Substitutions in an antibody Fv directed at L-rhamnose mutarotase

The target is L-rhamnose mutarotase from Escherichia coli: MIRKAFVMQVNPDAHEEYQRRHNPIWPELEAVLKSHGAHNYAIYLDKARNLLFAMVEIESEERWNAVASTDVCQRWWKYMTDVMPANPDNSPVSSELQEVFYLP

The starting binder is an Fv, with its heavy chain (HC) and light chain (LC) each numbered sequentially: VH: EVQLVESGGGLVQPGRSLRLSCTASGFIINMYDMDWVRQAPGKGLEWVAEIQNLLNLGHTEYAESVKGRFTISRDDSKSIVYLQMNSLRTEDTALYYCTRGFKLHLNGSSLYGMDVWGKGTTVTVSS VL: DIQMTQSPSSVSASVGDRVTITCRASQSINTALNWYQQKPGKAPKLLIYKASKLQSGVPSRFSGSGSGTDFTLTISSLQPEDFASYFCQQGYDYPLTFGGGTKVEME

Co-folded model of the target and the binder:
Amino acid sequence: MIRKAFVMQVNPDAHEEYQRRHNPIWPELEAVLKSHGAHNYAIYLDKARNLLFAMVEIESEERWNAVASTDVCQRWWKYMTDVMPANPDNSPVSSELQEVFYLP
Amino acid sequence: EVQLVESGGGLVQPGRSLRLSCTASGFIINMYDMDWVRQAPGKGLEWVAEIQNLLNLGHTEYAESVKGRFTISRDDSKSIVYLQMNSLRTEDTALYYCTRGFKLHLNGSSLYGMDVWGKGTTVTVSS
Amino acid sequence: DIQMTQSPSSVSASVGDRVTITCRASQSINTALNWYQQKPGKAPKLLIYKASKLQSGVPSRFSGSGSGTDFTLTISSLQPEDFASYFCQQGYDYPLTFGGGTKVEME
Repeated sequence: MIRKAFVMQVNPDAHEEYQRRHNPIWPELEAVLKSHGAHNYAIYLDKARNLLFAMVEIESEERWNAVASTDVCQRWWKYMTDVMPANPDNSPVSSELQEVFYLP
Repeated sequence: EVQLVESGGGLVQPGRSLRLSCTASGFIINMYDMDWVRQAPGKGLEWVAEIQNLLNLGHTEYAESVKGRFTISRDDSKSIVYLQMNSLRTEDTALYYCTRGFKLHLNGSSLYGMDVWGKGTTVTVSS
Repeated sequence: DIQMTQSPSSVSASVGDRVTITCRASQSINTALNWYQQKPGKAPKLLIYKASKLQSGVPSRFSGSGSGTDFTLTISSLQPEDFASYFCQQGYDYPLTFGGGTKVEME
């Protein structure tokens, strides 16, 4: 298992809507994530700074990167653009985080 | 409305300094890399500098033609990006654009680009 | 540094014409190539990213292709609002570099 962590941003007026959209996420999106080997995917909100901290365990980089090419992921990204910063391809603006400690 | 507005341009003599400001509105710049691009009169586009977001430690990159003379900086709490231009030369004469950067994942690499542009501020360096 | 060679430097065309602009990188840049449109007296705007993907709001008459070193921007049927300058930009490595530009003018 490979551990990934990254940070994103949510719009200041969209905290509740962001949470609502993820509880639950679309069943088709859940299925795509699981079928591509994603596990223990969690997102935490820093309300004061509008930051979203994400952690996920993945089975492979190749399968994880392939999620982006799926129709459901592209529709989900488009759907999320009114509540968070997005790149030209609608992917969330994000920065990868370095793991500095892990206790199994 | 997403908008970038540059200011601080003007006419200056060679060897002098100028500080450009870029004010962002309609978005929060915290997670964005920000760039300056210039265009000399009747010429093409030249990338000048980039400052990465502070989660990437505010790392900076410069075109060789401006290294050691120009300094890019940001104040995310004010939504402002600066370009300090020292030791100006006549060849620095240009319209200076502030830009919002984007970074996309490619297989094994990245793609950097600029998806929002300001209207620019004119810098003229002349005796 | 990665040099971007853009051609032609200008083209005269009429409304309805097919216009093709090329851009060549001095080394392989994968698909890390963007195209910008700049109308006279205006700031550039992002037109195409990742060699072939249209920015939101860009008409489908614009298309981009290529990978590695050779890239093409095509306007399938030129419209009056398409008379402008076009710039490619490699986003593969610093320093970011632009092609010299192509001015598309009314014939």

All structures and binding effects described here come from computation rather than measurement.

After HC D115L, the predicted affinity for the target is lower. Both side chains at this CDR-H3 position only graze target P88. Elsewhere, the HC K103 backbone gains a hydrogen bond to target N87, while HC I28 loses target Q9 and HC M31 loses target V7 and S94. The position may prefer an acidic side chain, although its contacts do not show why.

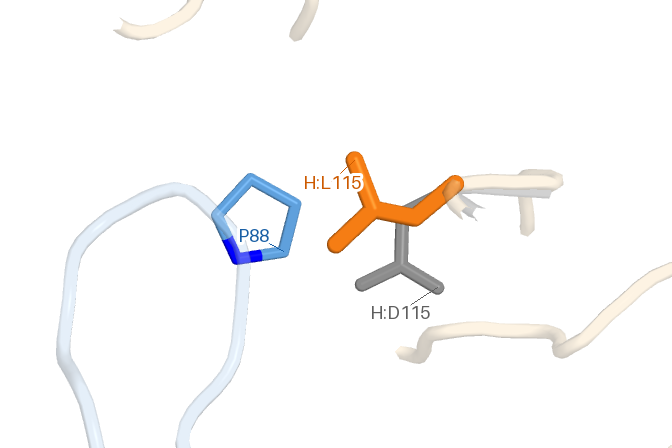
HC D115L beside target P88, with the old side chain in gray, the new one in orange and the target in blue. Only one of the repeated predictions is pictured each time, with dashes for its possible hydrogen bonds; the discussion ignores those that don't recur across predictions.

If the binder takes on HC Q52K + HC L106G, its engagement with the target will likely be preserved. HC position 52, in CDR-H2, makes no lasting contact with either side chain, and the new CDR-H3 glycine merely brushes target N65. HC I28 loses contact with target Q9. Neither substitution is retained.

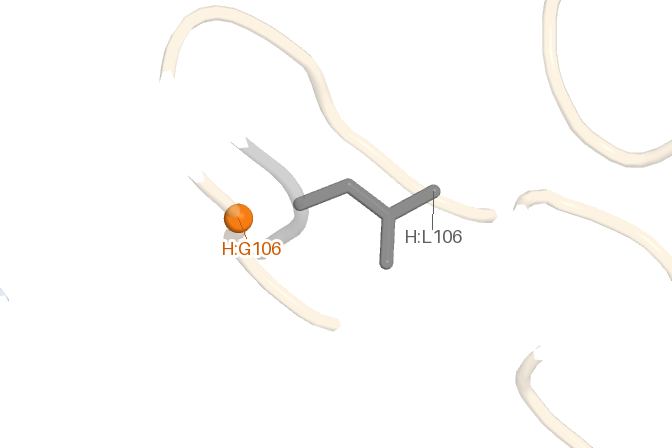
HC L106G, with no target residue near enough to be drawn.

With HC M31N, the modelled hold on the target loosens. The CDR-H1 methionine lies against target V7, Q9, L51, V93 and S94, whereas asparagine hydrogen-bonds to Q9 and touches P85. Its neighbour HC Y32 also loses target V93. A short amide probably replaces a flexible nonpolar side chain poorly on this partly hydrophobic surface, and new CDR-H3 contacts with target N87 and P88 do not compensate.

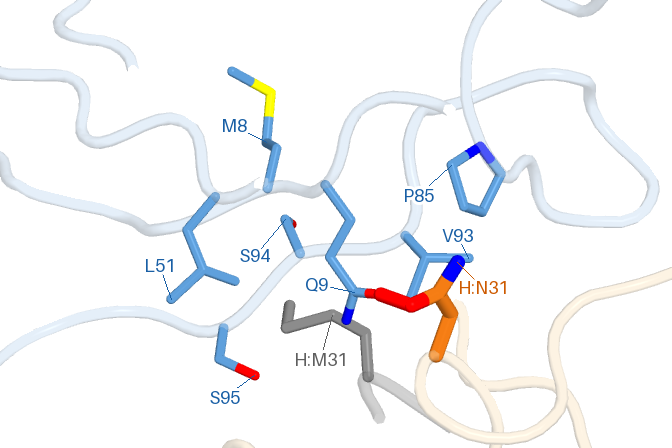
HC M31N among target M8, Q9, L51, P85, V93, S94 and S95.

When HC N107P + LC Q55N is introduced, predicted binding improves, and this variant becomes the parent sequence. HC position 107 has no persistent target contact before or after, and LC position 55, in CDR-L2, remains at the fringe of target P88. Proline may restrain CDR-H3, but the contacts do not explain the gain, and neither substitution can be credited alone.

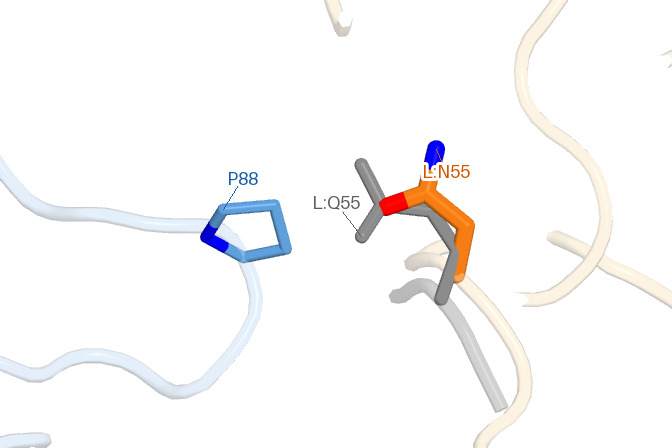
LC Q55N near target P88.

The HC I29V form is predicted to grip the target more tightly and is carried forward. Neither side chain engages the target, so the smaller valine may act by letting CDR-H1 settle differently. The HC M31 backbone now hydrogen-bonds to target Q9, and HC Y32 to the backbone of target A86. HC M31 also trades target V7 and S94 for P85, while HC I28 leaves target Q9.

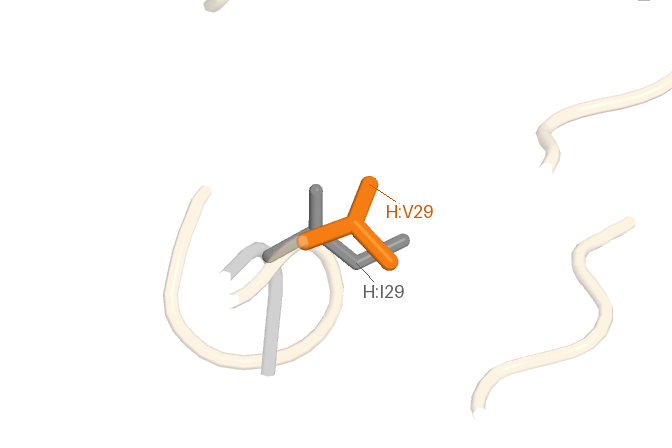
HC I29V, with the old binder laid onto the new pose and no target residue close enough to draw.

Against the target, the HC L54H variant is expected to perform on par with the parent sequence. The CDR-H2 leucine scarcely reaches target Q9, whereas histidine hydrogen-bonds to it and rests against both Q9 and target L51. The adjacent HC L55, however, loses target M8 and S95, which may cancel the benefit. Histidine is not adopted.

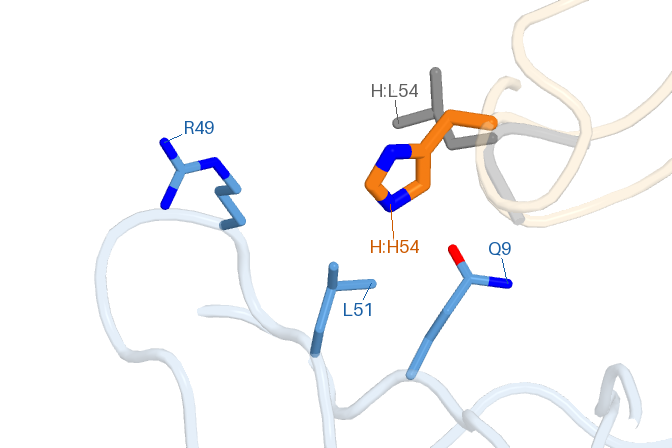
HC L54H with target Q9, R49 and L51.

After HC L54Q, the computed affinity is higher, and the substitution joins the parent sequence. Glutamine also turns the marginal contact with target Q9 into close packing and a hydrogen bond, but HC L55 keeps its partners. The comparison suggests that a flexible amide can satisfy target Q9 without the disturbance caused by a rigid ring.

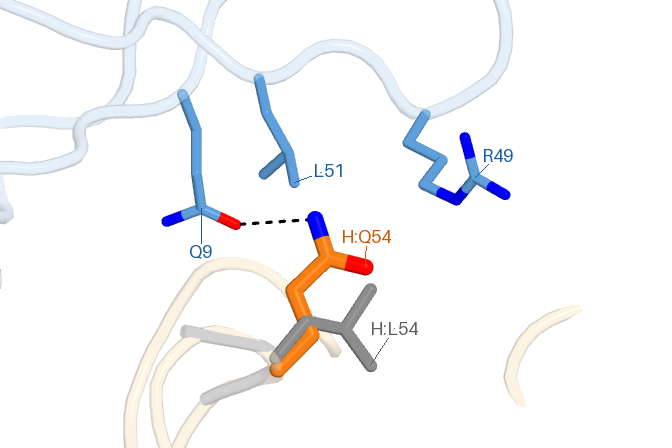
HC L54Q with target Q9, R49 and L51.

If the binder takes on HC N56E + HC S109Y, its engagement will likely be enhanced, and both are retained. In CDR-H2, the longer glutamate hydrogen-bonds to target S95, which asparagine only skimmed. HC position 109, in CDR-H3, still makes no stable contact, but in the same loop hydrogen bonds appear between the HC K103 backbone and target N87, and between HC H105 and the target S94 backbone. The glutamate's reach is a plausible cause, although an indirect effect of the tyrosine cannot be excluded.

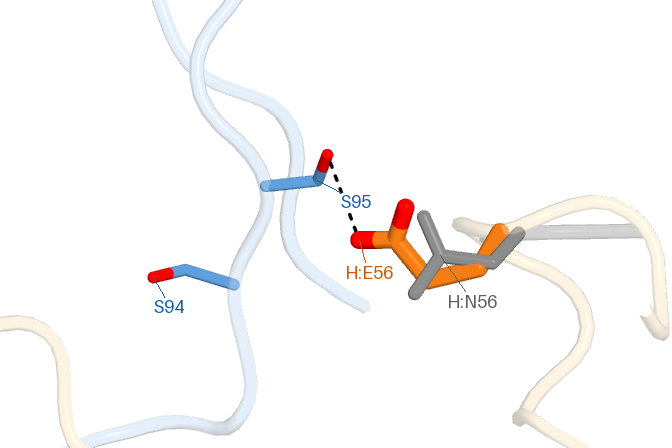
HC N56E beside target S94 and S95.

With HC L55I, the predicted hold is essentially unchanged. This CDR-H2 leucine covers target V7, Q9, V93, S94 and S95; isoleucine gives up V93 and S95 and adds M8. Contacts elsewhere are both gained and lost. The site appears to tolerate either branched aliphatic shape, and leucine stays.

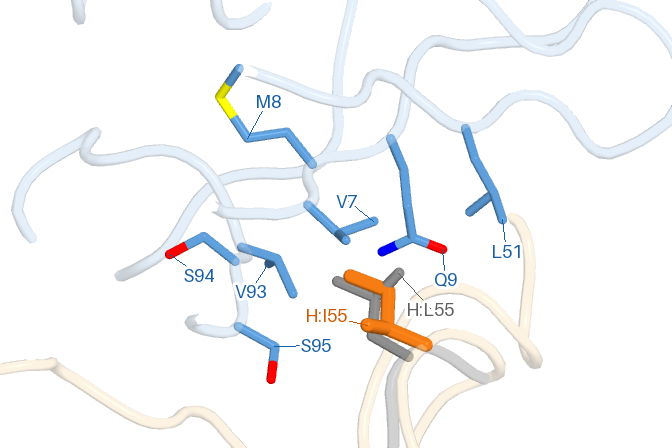
HC L55I among target V7, M8, Q9, L51, V93, S94 and S95.

When HC N53Y is introduced into the parent sequence, modelled binding declines sharply. The CDR-H2 asparagine hardly meets target V93, whereas tyrosine presses against target Q9 and V93 and hydrogen-bonds to S95 and to the backbones of S94 and S95. Meanwhile, HC L55 loses target Q9, V93 and S94 and picks up L51. The bulky ring probably displaces the leucine, at a cost that its own contacts do not repay.

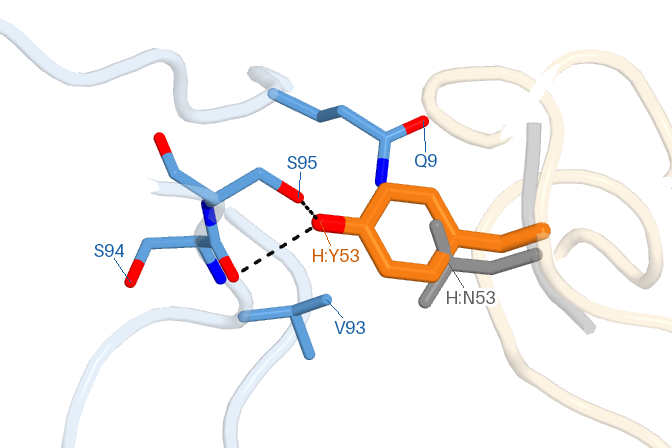
HC N53Y with target Q9, V93, S94 and S95.

The HC L55M + HC L104N form is expected to grip the target less tightly. Methionine keeps most of the leucine's contacts, exchanging target S95 for M8. In CDR-H3, asparagine stays against target N87 but replaces packing against D89 with hydrogen bonds to D89 and S91. Among other shifts, HC Q54 loses its packing against target Q9. The new hydrogen bonds may not offset the cost of stripping water from polar groups, but either substitution could be responsible.

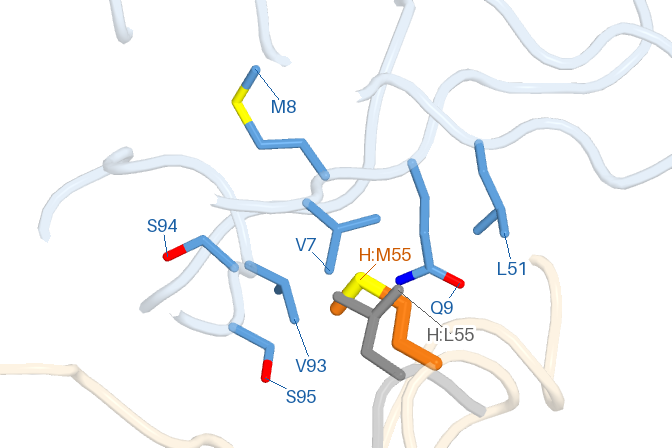
HC L55M among target V7, M8, Q9, L51, V93, S94 and S95.

Against the target, the HC I28D + HC F102I variant is predicted to perform far worse than the parent sequence. In CDR-H1, isoleucine sits against target P12, which aspartate only grazes. In CDR-H3, isoleucine still meets target P88 as phenylalanine did, although HC D115 loses that contact. Proline rings generally suit nonpolar and especially aromatic partners, so both substitutions may contribute, in unknown shares.

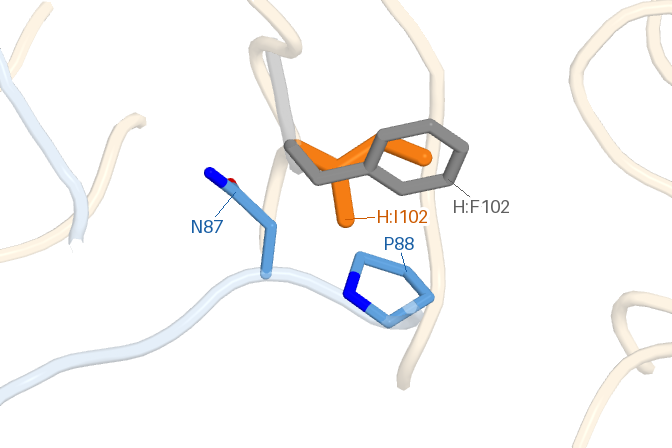
HC F102I beside target N87 and P88.

After HC D115E, the predicted affinity is about the same, and aspartate is kept. Both acids lie against target P88, and the hydrogen bond from the HC K103 backbone to target N87 disappears without evident cost. Together with the leucine variant, made in an earlier background, this suggests that charge or polarity matters more here than length.

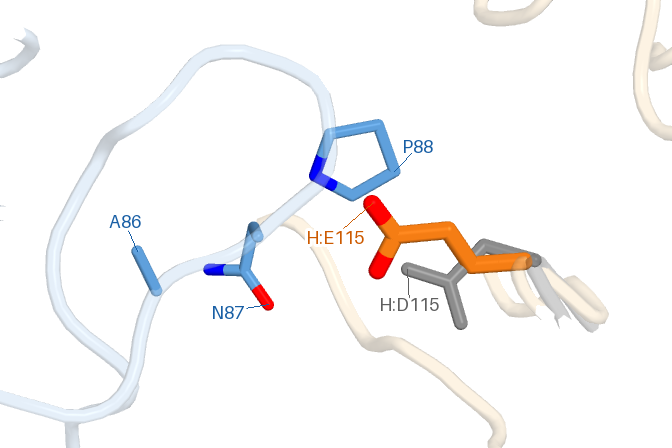
HC D115E with target A86, N87 and P88.

If the binder takes on HC K103R + HC H105K, its engagement will likely be preserved. Arginine retains the hydrogen bond to target N87, as is reasonable for a bond made by the CDR-H3 backbone. Lysine loses the histidine's packing and hydrogen bond at target S94 and only brushes S94 and S95, so those interactions may be dispensable unless arginine compensates. The parent sequence stands.

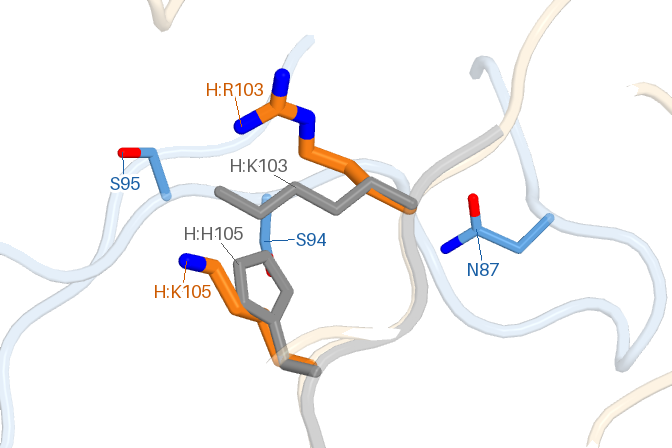
HC K103R + HC H105K with target N87, S94 and S95.

The best design overall carries HC I29V + HC L54Q + HC N56E + HC N107P + HC S109Y + LC Q55N and is predicted to bind far better than the starting binder: VH: EVQLVESGGGLVQPGRSLRLSCTASGFIVNMYDMDWVRQAPGKGLEWVAEIQNQLELGHTEYAESVKGRFTISRDDSKSIVYLQMNSLRTEDTALYYCTRGFKLHLPGYSLYGMDVWGKGTTVTVSS VL: DIQMTQSPSSVSASVGDRVTITCRASQSINTALNWYQQKPGKAPKLLIYKASKLNSGVPSRFSGSGSGTDFTLTISSLQPEDFASYFCQQGYDYPLTFGGGTKVEME

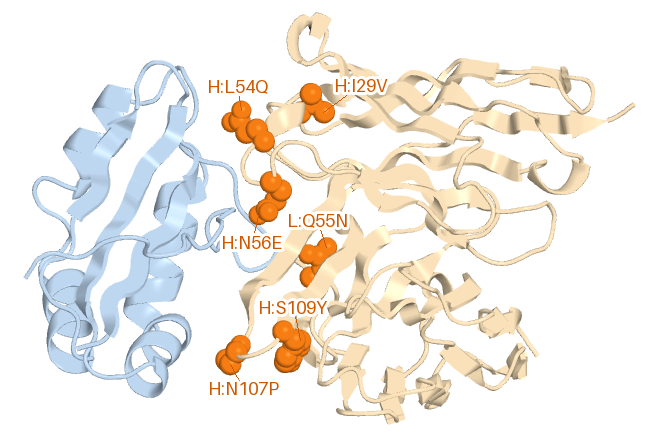
The final complex, with the target in pale blue, the binder in pale orange and the side chains that differ from the start as orange spheres.

The predictions favor a binder that combines nonpolar cover with flexible hydrogen-bonding groups around target V7, Q9 and V93 to S95. This means methionine at HC 31, leucine or isoleucine at HC 55 and glutamine at HC 54, with valine at HC 29 apparently helping indirectly. HC E56, bonded to target S95, and HC P107, which meets target N65 in the final model, are favored only as members of paired substitutions.

The target's loop prolines anchor much of the remaining interface. HC I28 covers target P12, HC Y32 covers target P85, and HC F102, HC D115, LC L46 and LC Y49 surround target P88, with HC L104 against target N87 and D89. The predictions favor keeping these nonpolar and aromatic side chains, along with an acid at HC 115. They disfavor a bulky ring at HC 53, a short amide at HC 31, leucine at HC 115, and the pairs HC I28D + HC F102I and HC L55M + HC L104N. An added hydrogen bond appears most useful when the neighbouring hydrophobic packing survives.